The binder covers a surface of the 4-vinyl reductase 4VR domain-containing protein from Chloroflexota where helices lie beside strands and their adjoining loops. It is a minibinder of 73 residues. Every structure and every effect on binding described here comes from computation, and none has been measured.

Target sequence: MMTESEPCNCSVQMAQIVLEGAREVLNSAEMATLFESAGVRLPDTTSPTTADGNDIKLLAAALEMRYGALGSRGAAVRIGRASFQGVMQVFGSEDGFEAEEHRLLPVRKRARAGLEKLAAIFECACGIHMAVTTEPEAWLWTLADCETCHDPRVETTVSHFLLGLLREYLAWSSGGKVFQVEETACHADGDPNCVIRIQRLPLD

Starting binder sequence: MNLRRLIAALQDAFEENFHIEDPAERRAAIAEFLRERGVGFDAERLERYLRRVEASPGHRDRRIREIVEEEEG

The predicted pose of the binder on its target:
């Protein structure tokens, strides 16, 4: 009997996108050193079928081992920026980013609609509940624990990836405008959730 | 000067210089990063901000915002 749900392919695709972004930021030799020093095998990113969802968790651990808490955060942000192009290449068409109705929205509405699309993509890929809500002057992206899949280390690393990725997304969707994207809460600092705040008005 | 722009620039400067472990070298790199982007801080004030951020072990983005708002707002 055919199951009614399929595994979310986003986790394999997302892992590959993120690892390719990491290769761009760190190069292949540093990637090999990074994983070796963490005591784990370097994932093979040359084939779409060889990455898996654990590769993001392994990368997170390896970054922390290599760079410490401060350095690993910066690395994750840079990797998130580098990963944006891959995310759009894989998900841009099928998730409606290229649809005429989406492209013709005013900038602020298009940015908001795309945040919802991205939240669904990353929730599927990371197994972390994600919600985008609206305040008078900002959008809030919350990474909320679900009852069955809580790992503060992974949530923290994903939050840092999103800081970088969302800055690139917002520039891309607005035709080059710069938005303030700030982490206002994080598990690494003892908060119950990671929260990213995005001011709705671009910086001057 | 736009306060939000100052905050965002300083946050970016710390993130872009993640690889520099020595605090003095990192502060110099951050200062150069800001100068290249036309973000002006008085040298003494910038040094004070950077040292205050370094002394705060968590929530770097929030701490940067708090420091800038306190001193410039």
């Amino acid at each position: 009997m055919m199951t009614e749900s399929e595994p979310c392919n986003c986790s394999v695709q997302m892992a590959q996108i993120v690892l390719e972004g990491a290769r761009e930021v760190l190069n292949s030799a540093e990637m090999a050193t990074l994983f070796e020093s963490a005591g784990v095998r370097l994932p093979d990113t040359t084939s779409p079928t060889t990455a898996d969802g654990n590769d993001i968790k392994l990368l997170a651990a390896a970054l922390e081992m290599r760079y410490g808490a401060l350095g690993s955060r910066g690395a994750a942000v840079r990797i998130g920026r580098a990963s944006f192009q891959g995310v759009m290449q894989v998900f841009g068409s099928e998730d409606g980013f290229e649809a005429e109705e989406h492209r013709l929205l005013p900038v602020r509405k298009r940015a908001r609609a795309g945040l919802e699309k991205l939240a669904a993509i990353f929730e599927c890929a990371c197994g972390i509940h994600m919600a985008v809500t609206t305040e008078p002057e900002a959008w809030l992206w919350t990474l909320a624990d679900c009852e069955t899949c809580h790992d503060p280390r992974v949530e923290t690393t994903v939050s840092h990836f999103l800081l970088g990725l969302l800055r690139e997304y917002l520039a891309w969707s607005s035709g080059g405008k710069v938005f303030q994207v700030e982490e206002t809460a994080c598990h690494a600092d003892g908060d119950p959730n990671c929260v990213i705040r995005i001011q709705r008005l671009p910086l001057d | 000067m736009n306060l939000r722009r100052l905050i965002a620039a300083l946050q970016d400067a710390f993130e872009e210089n993640f690889h520099i472990e020595d605090p003095a070298e990192r502060r110099a790199a951050i200062a150069e990063f800001l100068r290249e982007r036309g973000v002006g801080f008085d040298a003494e004030r910038l040094e004070r901000y950077l040292r205050r951020v370094e002394a705060s072990p968590g929530h770097r983005d929030r701490r940067i915002r708090e420091i800038v708002e306190e001193e410039e707002g």

The starting design has no reliable predicted position on the target. It is the first baseline, and any design that outperforms the baseline replaces it. Mutations always refer to the binder.

## Design 1: Positions 15 and 65

E15->R + R65->P comes out behind in the prediction. The first helix trades an acid for a base, and the fourth receives a proline, which generally disrupts helices. Neither version docks reliably, so contacts offer no explanation.

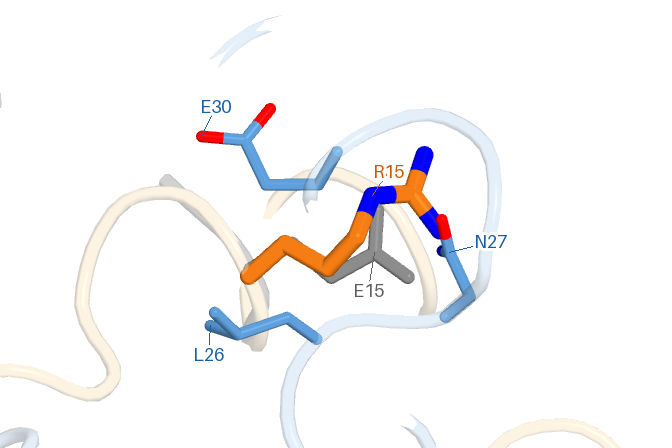
E15->R near target L26, N27 and E30, with the old binder overlaid on the new pose, the old side chain gray, the new one orange and target residues blue. Here and below, any dashes link polar atoms that lie close in one sampled model; the text follows the consensus of the predictions, so the two can differ.

## Design 2: Position 8

A8->G is disfavored by the calculation. Glycine tends to destabilize a helix and may do so in the first helix here, but the binder's placement remains too uncertain to tell.

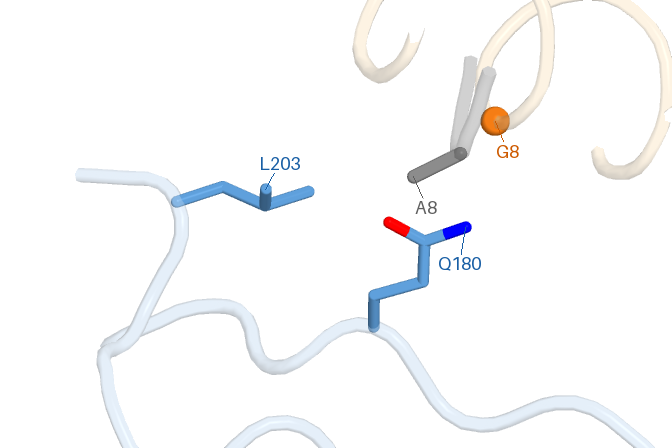
A8->G, shown with target Q180 and L203.

## Design 3: Positions 5, 15 and 16

R5->A + E15->M + E16->S is expected to reduce affinity. Stripping these charges from the first helix yields no dependable binding mode, and their effects cannot be separated.

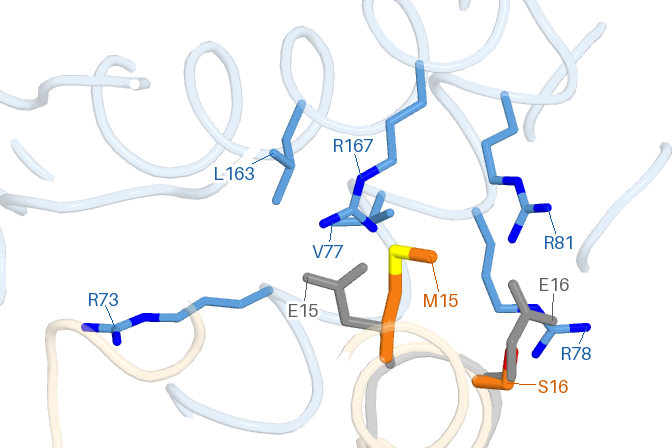
E15->M + E16->S, shown with target R73, V77, R78, R81 and R167.

## Design 4: Position 16

E16->L falls behind the baseline in the prediction. A hydrophobic side chain in place of this first-helix acid leaves the docking unresolved, so the starting sequence stays.

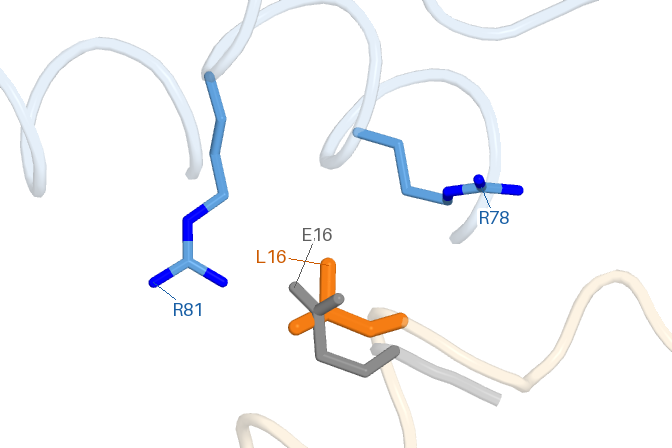
E16->L beside target R78 and R81.

## Design 5: Position 68

V68->F comes out far ahead in the prediction and becomes the baseline. The binder now has a well-defined position, yet F68, in the fourth helix, makes no consistent contact with the target. The larger ring may act indirectly, by altering how the binder's helices pack.

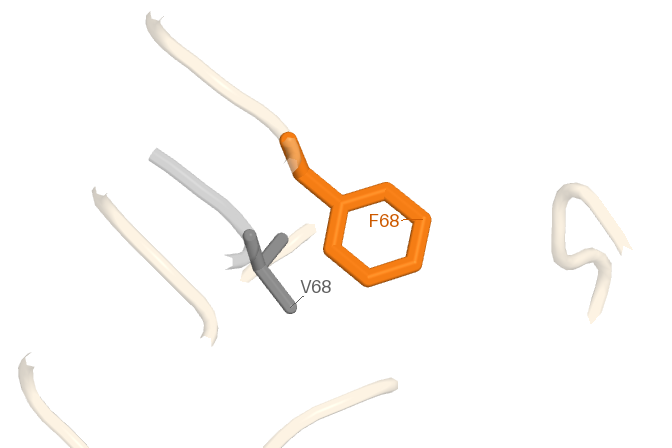
V68->F, with the old binder overlaid on the new pose and no target residue near enough to draw.

## Design 6: Position 15

E15->Q is expected to reduce affinity greatly. In the baseline, E15 rests against target V77, R78 and R81 and forms salt bridges with R81 and R167. Glutamine has nearly the same shape but no charge, and with it the reliable docking disappears. This suggests that the arginine-rich patch needs a negative partner.

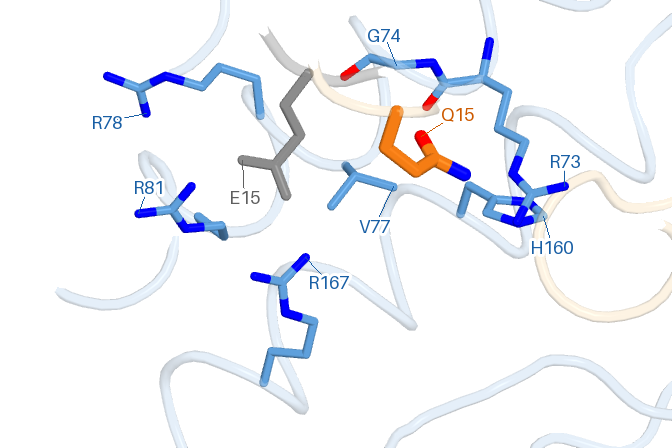
E15->Q overlaid on the baseline pose, among target V77, R78, R81 and R167.

## Design 7: Positions 15, 26 and 61

The calculation strongly disfavors E15->K + R26->H + D61->I. Lysine brings a positive charge to the same arginine patch. R26, in the second helix, had leaned on target L70 and hydrogen-bonded to the backbone of Y67. D61, in the fourth, had paired with target R73, touched E182 and hydrogen-bonded to the backbone of E183. The variant has no dependable placement, and any of the mutations could be responsible.

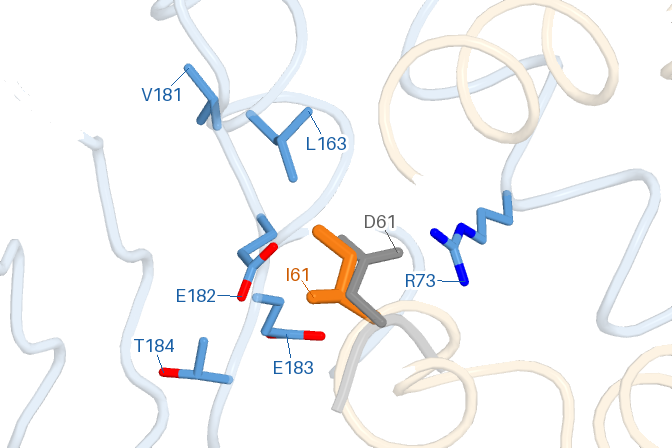
D61->I overlaid on the baseline pose, near target R73, E182 and E183.

## Design 8: Positions 58 and 61

G58->S + D61->L comes out behind in the prediction. Loop position 58 only grazes the target with either residue. Leucine at 61 keeps none of aspartate's contacts, and binder P57 loses a backbone hydrogen bond to target T156. Losing the salt bridge to target R73 is a plausible cause, although the serine may contribute.

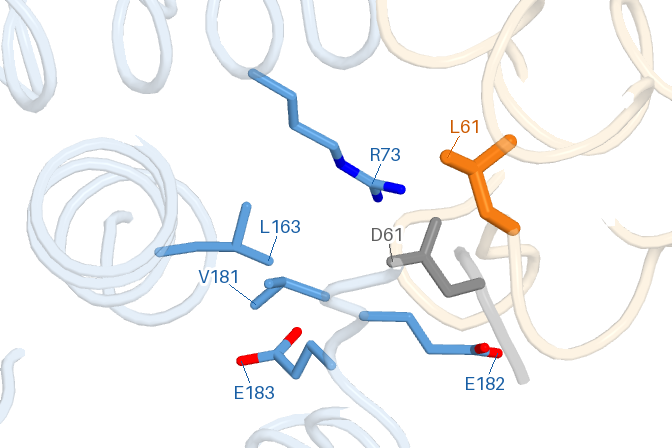
D61->L, shown with target R73, E182 and E183.

## Design 9: Position 15

E15->D is expected to enhance affinity and is carried forward. The shorter acid lies against target G74, V77 and R78, giving up the salt bridges to R81 and R167, while neighboring binder E16 gains one to R78. Binder P57 settles against target A69, and R4, F14 and R26 each lose an interaction. With Design 6, this suggests that keeping a negative charge here matters more than keeping particular salt bridges.

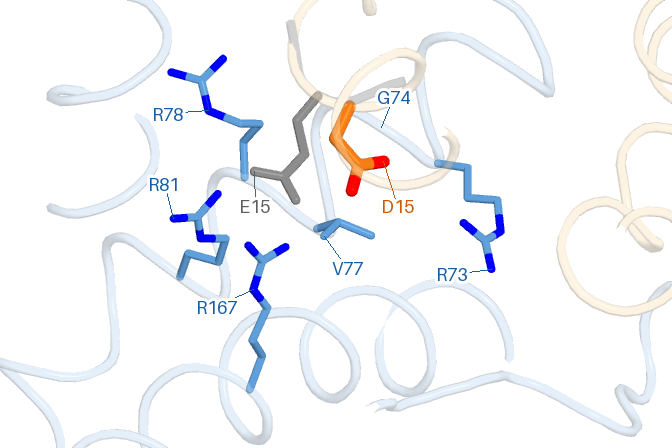
D15 in place of E15, with target G74, V77, R78, R81 and R167.

## Design 10: Positions 7, 58 and 60

I7->F + G58->R + R60->I is favored by the calculation, and all three pass into the baseline. In the first helix, F7 lies against target Q180 and E182, which isoleucine only brushed. R58 reaches from the loop to pair with target E64 and contact A69, where glycine offered no side chain.

In the fourth helix, R60 had placed its positive charge next to target R73. Isoleucine removes that likely repulsion and fits against L70 and R73, and binder D15 now forms a salt bridge with R73. Each mutation makes chemical sense, but none can be credited alone.

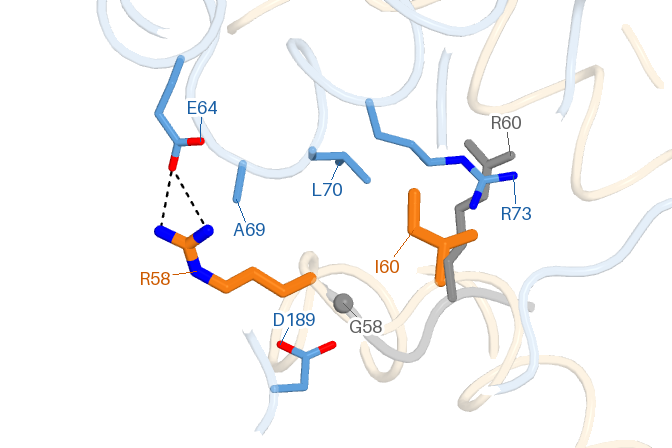
G58->R + R60->I, shown with target E64, A69, L70 and R73.

## Design 11: Positions 4 and 57

R4->L + P57->F falls far behind in the prediction. R4, in the first helix, had touched target L203 and hydrogen-bonded to Q199 and the backbone of L201 and P202, bonds that a leucine side chain cannot make. Phenylalanine may also be too bulky where loop residue P57 sat against target A69 and L70. No reliable docking survives to distinguish these possibilities.

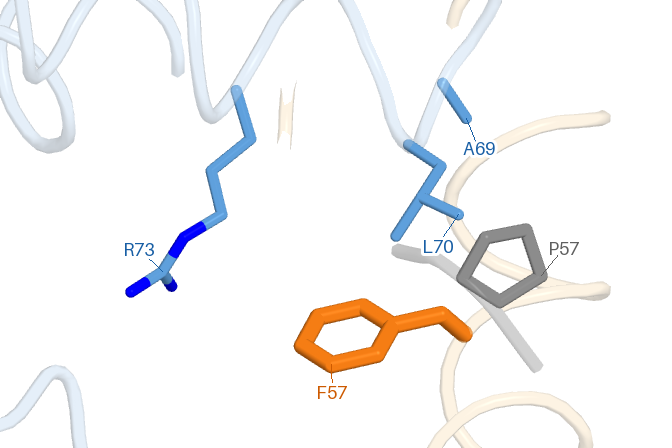
P57->F overlaid on the baseline pose, beside target A69, L70 and R73.

## Design 12: Positions 5 and 7

The prediction puts R5->T + F7->A behind the baseline. Position 5 barely reaches the target either way, whereas alanine at 7 abandons the ring's contact with target Q180 and E182. Binder R4 and R62 also lose hydrogen bonds to the target backbone. The missing ring is the likelier cause, though it is not tested alone.

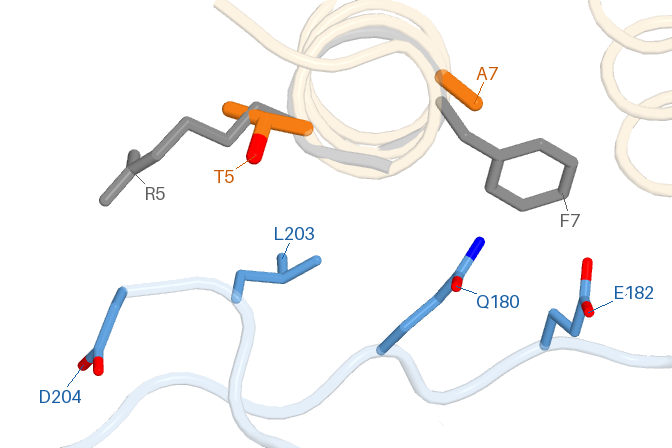
R5->T + F7->A, shown with target Q180, E182, L203 and D204.

## Design 13: Positions 59, 61 and 65

H59->Y + D61->S + R65->L is expected to reduce affinity sharply. Loop residue H59 had hydrogen-bonded to target D189, while D61 and R65 in the fourth helix formed salt bridges with R73 and E182, respectively. Tyrosine and leucine make no lasting contact, and serine only skims the surface. Binder R58 switches from target E64 to E183 and D15 gains a salt bridge to R167, but these apparently cannot replace the lost polar network.

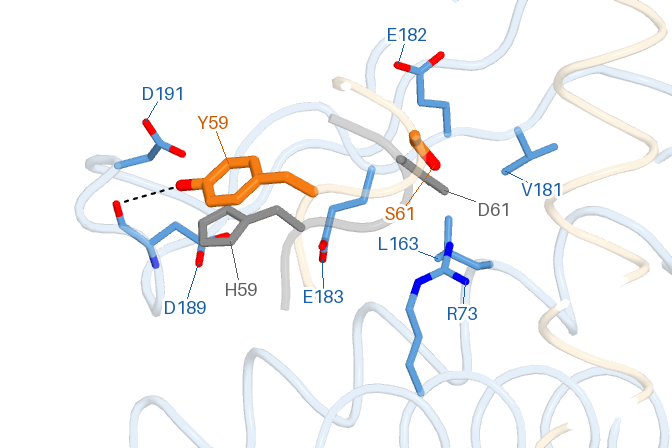
H59->Y + D61->S, shown with target R73, E182, E183 and D189.

## Design 14: Positions 7 and 58

F7->I + R58->G is strongly disfavored by the calculation. Isoleucine scarcely reaches target Q180, and glycine forfeits the contacts with E64 and A69, although binder H59 gains hydrogen bonds nearby. This undoes Design 10 except for I60, so F7, R58 or both appear important to that design's advantage.

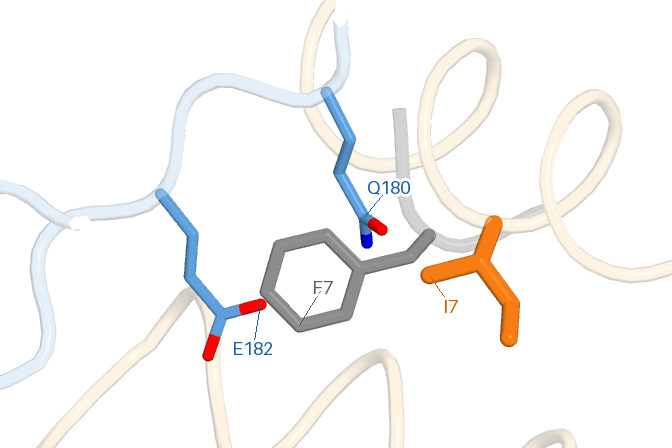
F7->I beside target Q180 and E182.

## Design 15: Positions 57 and 68

P57->G + F68->V comes out ahead in the prediction and is kept. Glycine makes less contact with target A69 and L70 than proline did, and binder I60 leaves L70. However, R58 now also lies against target T156 and H160, and H59 hydrogen-bonds to E183. A more flexible loop may let these neighbors settle, but the mutations are not separated. Position 68 still has no consistent target contact, and the phenylalanine that mattered in Design 5 proves dispensable in this sequence.

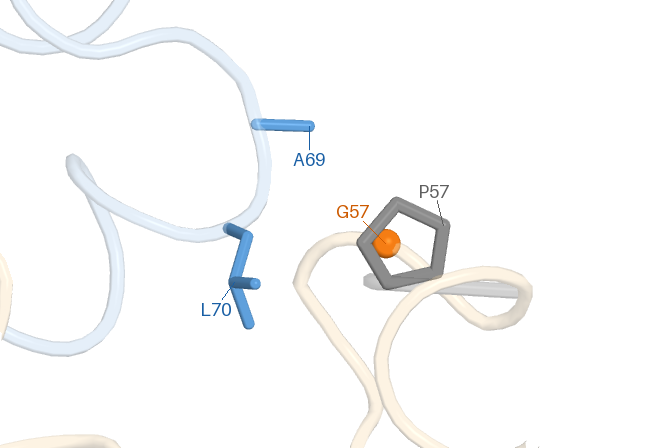
P57->G beside target A69 and L70.

## What the predictions favor on this target

Design 15 is the best overall, far ahead of the start and with a confidently predicted interface. It carries I7->F + E15->D + P57->G + G58->R + R60->I.

Final binder sequence: MNLRRLFAALQDAFDENFHIEDPAERRAAIAEFLRERGVGFDAERLERYLRRVEASGRHIDRRIREIVEEEEG

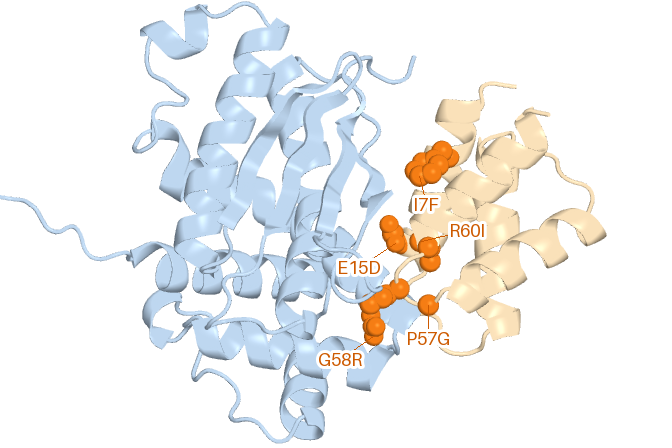
The final complex, with the target pale blue, the binder pale orange and side chains that differ from the start as orange spheres.

Against the target's arginines, the predictions favor acids. Binder D15 and D61 pair with R73, E16 with R78 and R81, and D12 with R167. Position 15 has the clearest support, with aspartate preferred to glutamate and glutamine far behind. Nearby, the nonpolar I60 suits a place beside target R73.

The target's acidic residues call for basic or hydrogen-bonding partners. Binder R58 pairs with E64, R62 with D189 and D191, and R65 with E182, while H59 bonds to E183. R4 supplies hydrogen bonds near the target's C terminus.

Aromatic rings provide much of the packing: binder F7 against Q180 and E182, F14 against L70, and F18 among V25, L26, Y67 and the helix around G74. F14 and F18 are never mutated, so their importance is inferred from the model alone.

The predictions argue against neutralizing position 15. With less certainty, because the mutations come in groups, they also argue against removing the charge at 4, 61 or 65, shrinking 7 or 58, and placing a large ring at 57 or 59.